# Shaping a minibinder against a bacterial phosphoribosyltransferase

The surface this binder covers on a bacterial phosphoribosyltransferase is mostly helical. Aliphatic and aromatic side chains run through its middle, with a loop on one side and charged residues around the rim. Our starting design is a 93-residue minibinder. All structures and binding outcomes here are computed, not measured.

Target sequence: MRIISESEFAARIRALLADTRPNVGSVTGPGRSGAIAAVYASHILGVPFIPYGSKVPTHLGSLLIIDTAMESGATLRKAERRYAEASPVVLACYEEPPRVAFWYEARKPQRYRHENDNGPMWEVA

Starting binder: MSDEEKLFIPEEVAKLLLNANPGVDPKAAKVLKEKLKNGEFTYTLKEVRNAVVPEFKAIYGGEYENIKAEEIPDEDLLEFLEFLKNIVKRTKQ

Predicted structure:
């Protein structure tokens, strides 16, 4: 499994959008990695970010649905059906999912321990 | 950190937060627009919490799926702001 940096991930998103030049007025992405990709895409394209599951204002035009990987395509097809009324354009950054070293990966073991102790107790003052 | 504590928010980060439609609280959107218009970069912690909620919830998910602005842990908030600053850096080049 390939591990990539956030910088490499950002560069891939820029390249994908430069190559495809989607004509969209908003962007969303399913799941955590899709949401991250969508926030990047929102900033790059200068269009609103729509939290996945939220209604898309019709005046914004077509919706970009972006995710990190295509895999089987099931997640993106479900997202496309969910947003059919927004004339969605679907993009995936990779065919197979890489592991992206996001900032929250270092904190993941804390989330599985049944307590909100994310390290030193001072962090939620 | 108290809600009155001040944070510096770069202009491009504030624009990124304003783009989080439709989840941005109308009061938070108004604050962002006014500060951007006036060239102001200092926000209270409360203002920042209210502005980040839509993107924060979408990205953190899970235990934070229904989190309210006042419930965001300070450490997570500051780390998330650093992530947004890095988006700006990584996408300008």
């Amino acid at each position: 499994m390939r591990i990539i940096s956030e910088s490499e991930f950002a560069a891939r998103i820029r390249a994908l959008l430069a190559d495809t030049r989607p004509n969209v007025g908003s962007v969303t992405g399913p799941g955590r990695s899709g949401a991250i990709a969508a926030v990047y895409a929102s900033h790059i394209l200068g269009v609103p970010f729509i939290p996945y599951g939220s209604k898309v204002p019709t005046h914004l035009g077509s919706l970009l649905i972006i995710d990190t990987a295509m895999e089987s395509g099931a997640t993106l097809r479900k997202a496309e059906r969910r947003y059919a009324e927004a004339s969605p354009v679907v993009l995936a950054c990779y065919e197979e999912p890489p592991r992206v070293a996001f900032w929250y990966e270092a904190r993941k073991p804390q989330r599985y321990r049944h307590e909100n102790d994310n390290g030193p107790m001072w962090e939620v003052a | 950190m108290s809600d009155e504590e001040k944070l510096f928010i770069p202009e491009e980060v504030a624009k990124l937060l304003l783009n989080a439609n439709p989840g941005v609280d109308p009061k938070a959107a108004k604050v962002l627009k006014e500060k951007l218009k006036n060239g102001e970069f200092t926000y209270t912690l409360k203002e920042v919490r209210n502005a980040v909620v839509p993107e924060f919830k979408a990205i953190y998910g899970g235990e934070y799926e229904n989190i309210k602005a006042e419930e965001i842990p300070d450490e997570d908030l500051l780390e998330f702001l650093e992530f947004l600053k890095n988006i700006v850096k990584r996408t300008k080049q």

Each variant is made from the working design, the best so far, and compared with it.

## Y64F and E79R

Y64F with E79R is predicted to be very unfavorable for binding, and no reliable complex emerges. Binder Y64 is a loop residue with no consistent target contact, while E79 in helix 4 forms a salt bridge with target R107. Arginine replaces that attraction with like charges, a plausible cost, though the two mutations aren't separated.

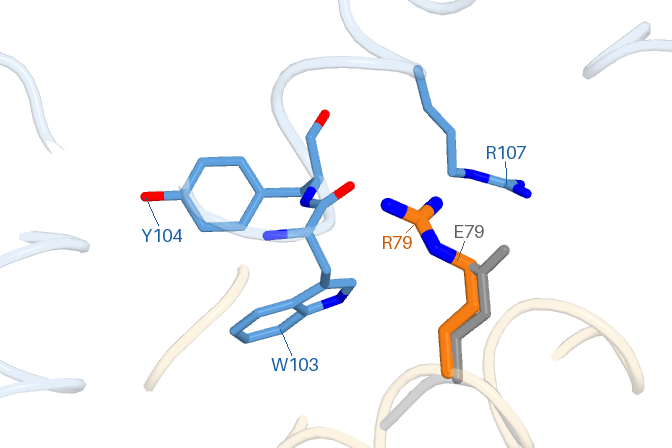
E79R laid onto the earlier pose near target W103, Y104 and R107, with the old side chain gray, the new one orange and target residues blue. These views use one predicted model apiece and draw its polar contacts as dashes; the text counts only contacts that most of the models share.

## N19Y and R90I

Checked computationally, N19Y with R90I looks like a major downgrade, with no dependable pose. N19 ties binder helix 1 to target F49 through a backbone hydrogen bond. R90, in helix 4, forms a salt bridge with target E6 and hydrogen bonds to Y40 and the R14 backbone. Isoleucine can supply none of those side-chain bonds, although the bulky tyrosine may also contribute.

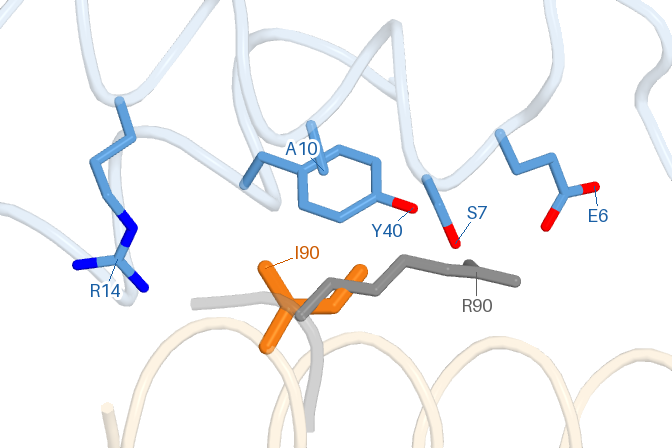
R90I beside target E6, S7, A10, R14 and Y40.

## E75R, E79R and R90D

With E75R, E79R and R90D, the binder is likely looser than the working design. All three salt bridges from these helix 4 positions disappear. R75 and R79 trade target R107 for packing against Q110 and W103, while D90 puts a negative charge near target E6. The binder shifts and finds other contacts, which apparently don't make up for the reversed charges.

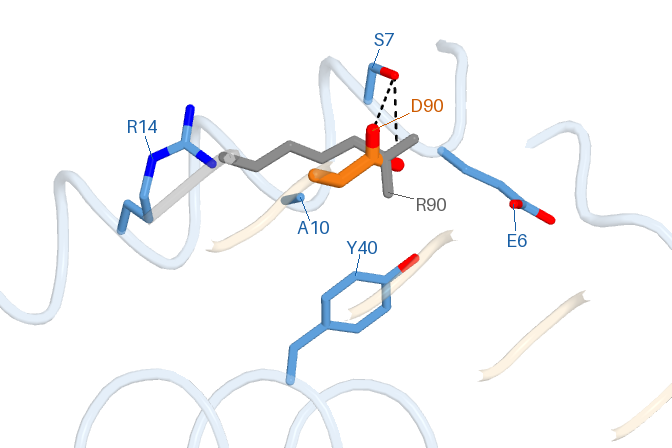
R90D among target E6, S7, A10, R14 and Y40.

## A20D

With A20D, the binder is expected to bind less tightly. The helix 1 alanine only grazes target F49, and aspartate only grazes P48. A carboxylate may be hard to accommodate beside this nonpolar loop. The pose moves, and distant helix 4 loses the E75 salt bridge to target R107 and the R90 hydrogen bond to target Y40.

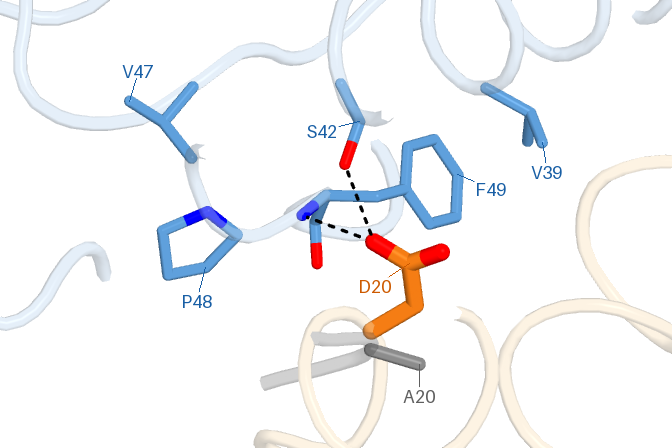
A20D near target V39, S42, V47, P48 and F49.

## N19L

N19L is favorable for predicted binding. Leucine keeps the backbone hydrogen bond to target F49 and adds packing against G46, V47 and P48. Binder A20 also settles against F49, and E55 reaches target V39. The hydrogen bond never needed asparagine's amide, so a nonpolar side chain seems free to cover more of the loop. N19L joins the working design.

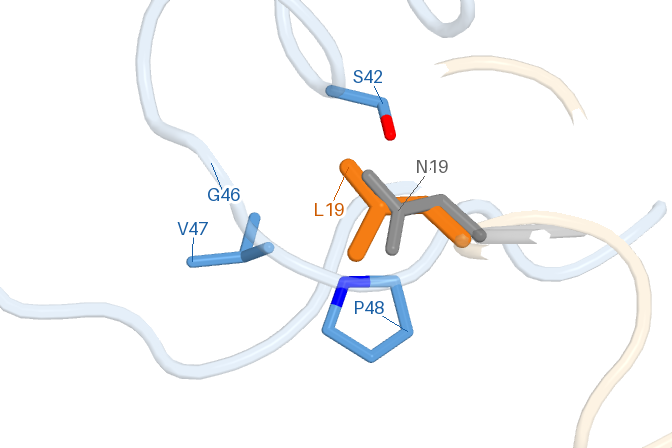
N19L beside target S42, G46, V47 and P48.

## L16I, Y64K and I87K

In the model, L16I, Y64K and I87K together look like a severe downgrade, leaving no trustworthy pose. Binder L16 in helix 1 and I87 in helix 4 both rest on target V39 and H43, and I87 also meets Y40. Burying a lysine there is probably costly, but the reshaped side chain at 16 or the loop change at 64 could share the blame.

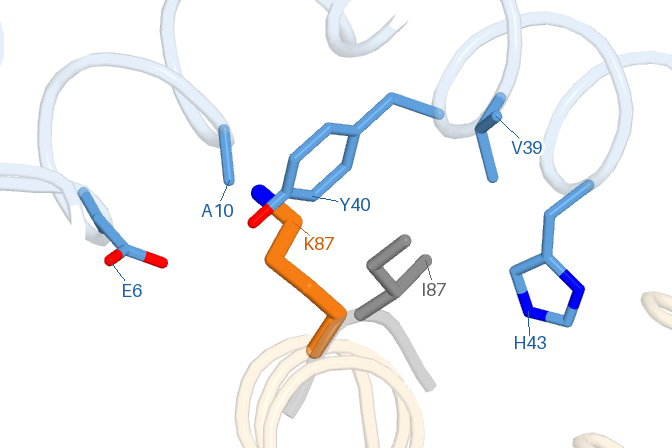
I87K laid onto the earlier pose near target V39, Y40 and H43.

## I87Y

The I87Y binder is likely far looser than the working design, and the prediction cannot place it with confidence. Isoleucine sits against target V39, Y40 and H43. Tyrosine's long, rigid ring is probably too large for that space between helices.

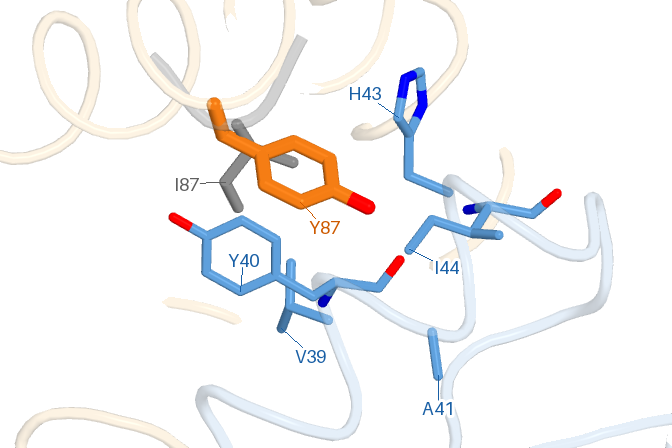
I87Y laid onto the earlier pose against target V39, Y40, H43 and I44.

## I59L

With I59L, we expect much weaker binding. In binder helix 3, leucine keeps the hydrogen bond to target R32 and the packing on A35 and I36, but loses W103. That is little visible change for so large an effect. Since the two residues are isomers, the site may depend on isoleucine's branching close to the backbone.

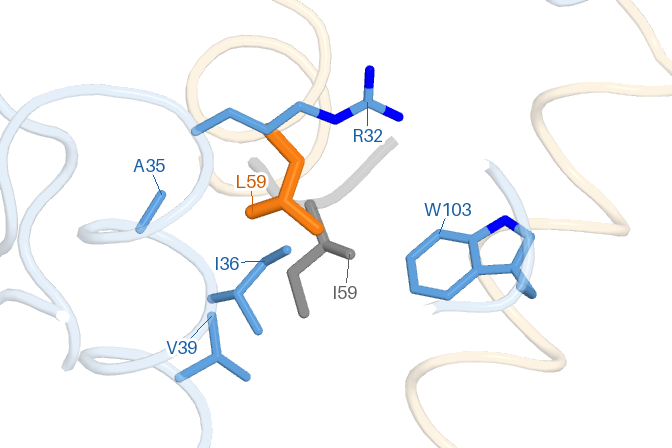
I59L among target R32, A35, I36, V39 and W103.

## I59R and I87L

I59R with I87L is strongly unfavorable for predicted binding and gives no convincing complex. Arginine brings a long, charged side chain to the spot where isoleucine covers target A35, I36 and W103, close to positively charged R32. Leucine also alters the shape presented to target V39, Y40 and H43, so either mutation could matter.

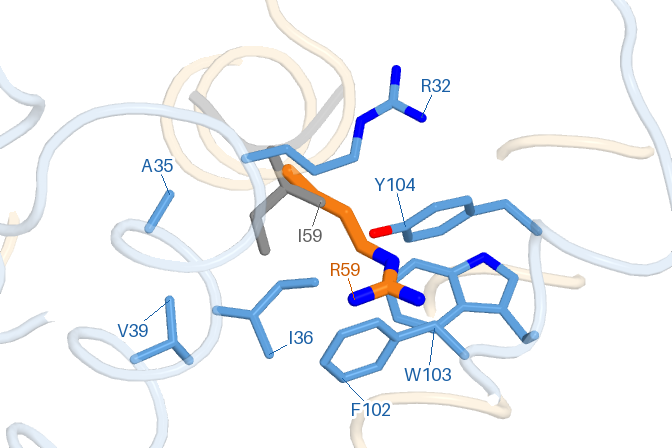
I59R laid onto the earlier pose near target R32, A35, I36 and W103.

## I59M, Y60G and E75Y

Modelled together, I59M, Y60G and E75Y look like a steep downgrade, with no reliable pose. Methionine replaces the branched side chain at 59. Glycine removes the ring that packs against and hydrogen bonds to target W103, and may loosen helix 3. Tyrosine cannot keep E75's salt bridge to target R107. Their individual costs are unknown.

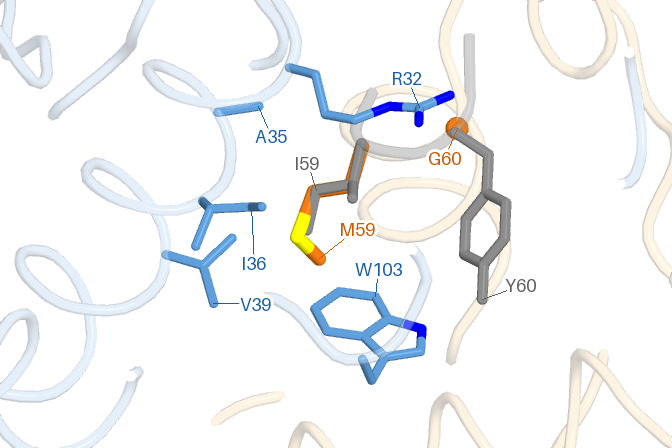
I59M and Y60G laid onto the earlier pose near target R32, A35, I36 and W103.

## V24Q and E82Q

V24Q with E82Q likely makes the binder tighter than the working design. Neither original residue touches the target consistently. Now the loop residue Q24 lies against target P51, and Q82 in helix 4 meets target H114. The pose shifts, adding a contact from binder V88 to target H43 and costing target W103 its hydrogen bond with Y60 and its packing with F83. A wider footprint may explain the gain, and both mutations carry forward.

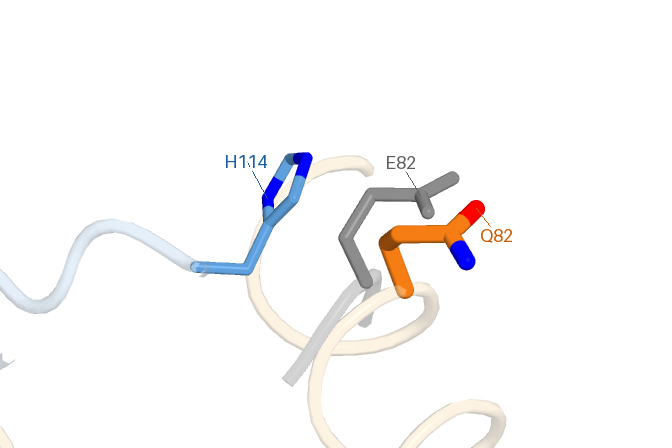
E82Q beside target H114.

## I59P

With I59P, the binder is expected to bind far less tightly, and no credible pose remains. In the working design, I59 now covers target A35, I36 and V39. Proline has less reach and lacks the backbone NH that a helix uses, so it probably disturbs both the packing and helix 3.

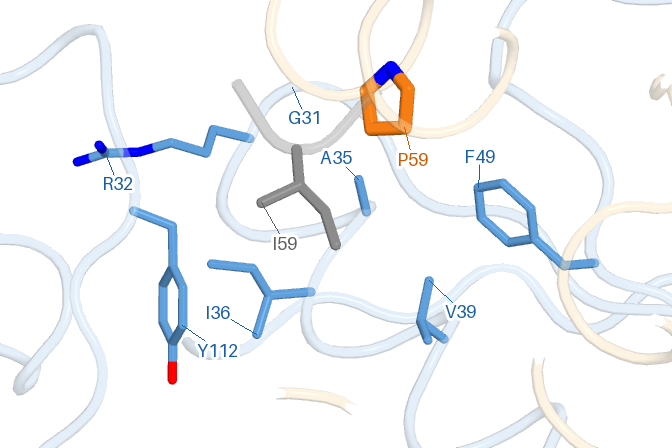
I59P laid onto the earlier pose near target R32, A35, I36 and V39.

## I59F

I59F is predicted to be highly unfavorable, again without a dependable complex. Phenylalanine is hydrophobic, but its flat ring is bulkier than isoleucine. Together with I59L, this suggests that the patch at target A35, I36 and V39 requires a particular shape.

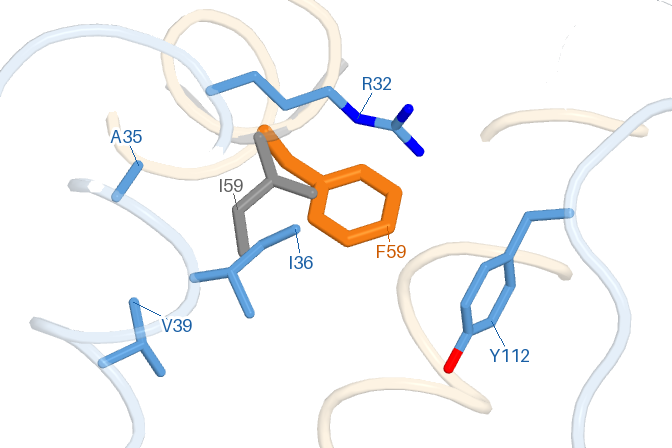
I59F near target R32, A35, I36, V39 and Y112.

## E55I

Checked by prediction, E55I looks like an upgrade. This helix 3 position touches target V39 and F49 both before and after the mutation. The likely benefit is chemical: a hydrocarbon replaces a carboxylate against two nonpolar side chains, avoiding the cost of shielding a charge from water. Binder F83 loses contact with target Y40, but E55I is kept.

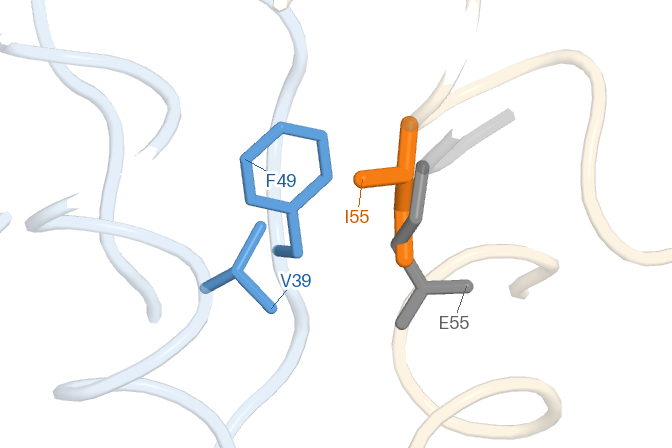
E55I against target V39 and F49.

## G23Y, K85Y and I87V

With G23Y, K85Y and I87V, the binder is likely on par with the working design. In the binder's loop, Y23 gains contacts with target P48, P57, H59 and L60, including a hydrogen bond to H59. In helix 4, Y85 leaves target M121 and just brushes N118, while V87 keeps isoleucine's partners. The added contacts bring no clear net benefit, and the variant is set aside.

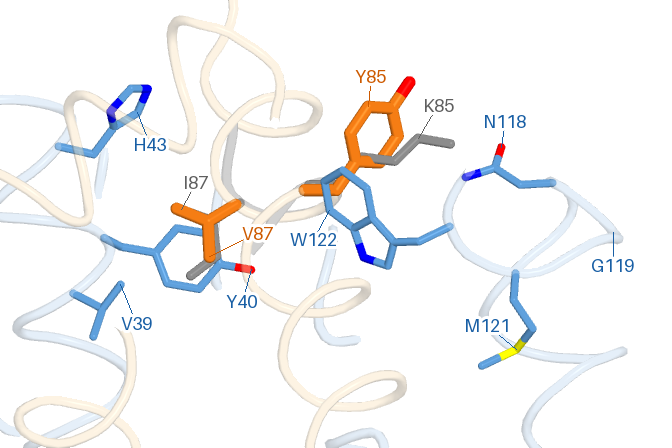
I87V and K85Y with target V39, Y40, H43, N118 and M121.

## K85Y

With K85Y alone, the binder is expected to bind about as tightly. Tyrosine rests on target M121, as lysine does. This peripheral contact seems indifferent to the swap from a charged chain to a ring, and the working design keeps K85.

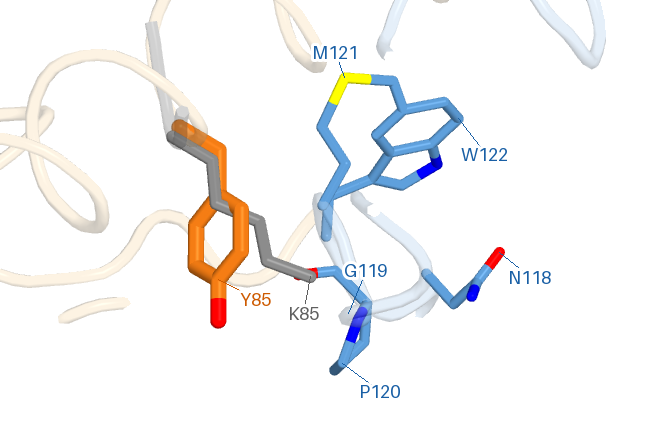
K85Y beside target N118, M121 and W122.

## I87V

I87V alone is neutral for predicted binding. Valine still meets target V39, Y40 and H43, so this site appears to tolerate a smaller branched residue far better than tyrosine. Binder I59 and Y60 gain hydrogen bonds to target R32, while N86 loses its hold on target E6. The working design stays unchanged.

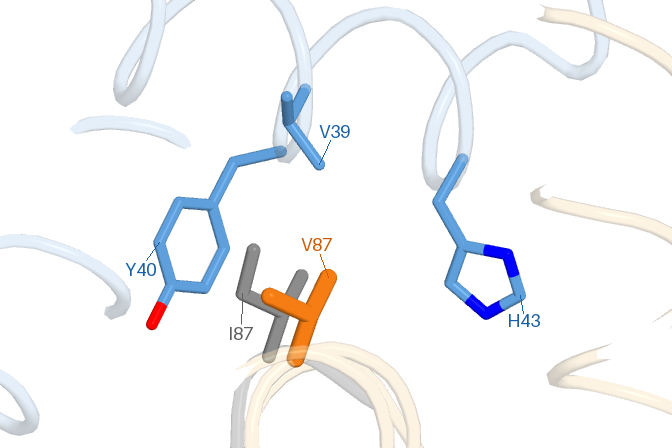
I87V against target V39, Y40 and H43.

## Y60F, K85E and I87V

Computationally, Y60F, K85E and I87V together look like an upgrade. The pose shifts, and the ring at binder position 60 moves from target R111 and Y112 to R32, W103 and Y104. Losing the hydroxyl may help it settle among those aromatics. E85 gives up target M121, and V87 keeps its contacts. I87V was neutral alone, but Y60F and K85E are never isolated, so credit stays with the combination. All three carry forward.

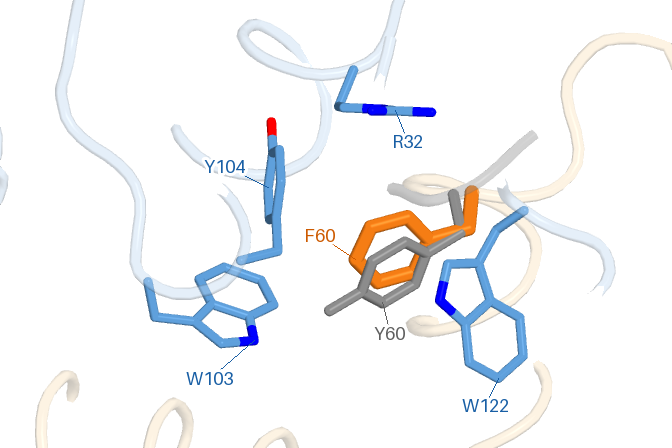
Y60F near target R32, W103, Y104 and W122, with the old binder laid onto the new pose.

## Q24L, F56A and E75Q

Q24L, F56A and E75Q likely leave the binder looser than the working design. Position 24 loses target P51, and 75 loses its faint contact with target R107. F56 has no regular target contact but may support helix 3 from within the binder. The pose shifts, breaking L19's backbone hydrogen bond and I55's packing with target F49. We keep none of these mutations.

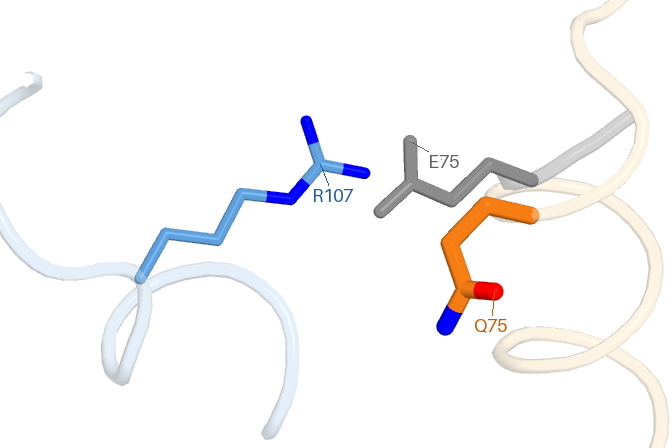
E75Q near target R107.

## The resulting design

The best design carries N19L, V24Q, E55I, Y60F, E82Q, K85E and I87V. It is predicted to bind far better than the start, with a confidently modelled interface.

Final binder: MSDEEKLFIPEEVAKLLLLANPGQDPKAAKVLKEKLKNGEFTYTLKEVRNAVVPIFKAIFGGEYENIKAEEIPDEDLLEFLQFLENVVKRTKQ

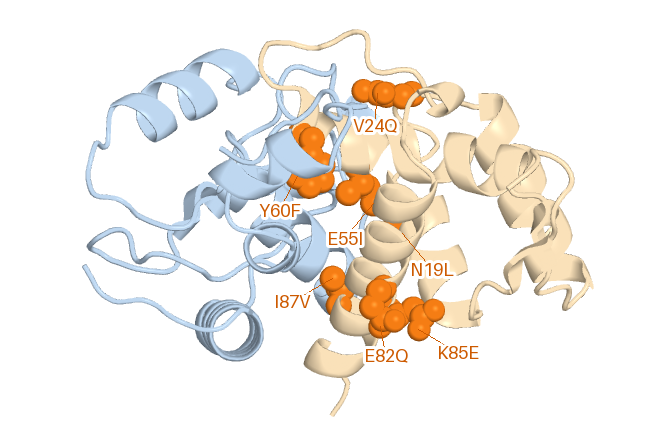
The final complex, with the target pale blue, the binder pale orange and side chains that differ from the start as orange spheres.

## What this target wants

The predictions favor closely fitted nonpolar side chains over the target helix running from A35 to I44. Binder L16, I59, F83 and V87 cover this stretch, and T91 adds a hydrogen bond to target H43. Position 59 favors isoleucine, as every variant replacing it fares far worse. Position 87 accepts isoleucine or valine, while tyrosine is poorly tolerated.

Around target F49, the models favor leucine at binder position 19 with its backbone hydrogen bond intact, isoleucine at 55, and alanine over aspartate at 20. Target W103 is met by the binder's aromatic F60, F80 and F83, though their separate contributions are untested.

At the rim, the predictions favor complementary charges: binder D76 and E79 facing target R107, and R90 facing target E6. The changes to avoid are reversals of those charges, new charges against nonpolar patches, and bulky rings in the snug sites at 59 and 87.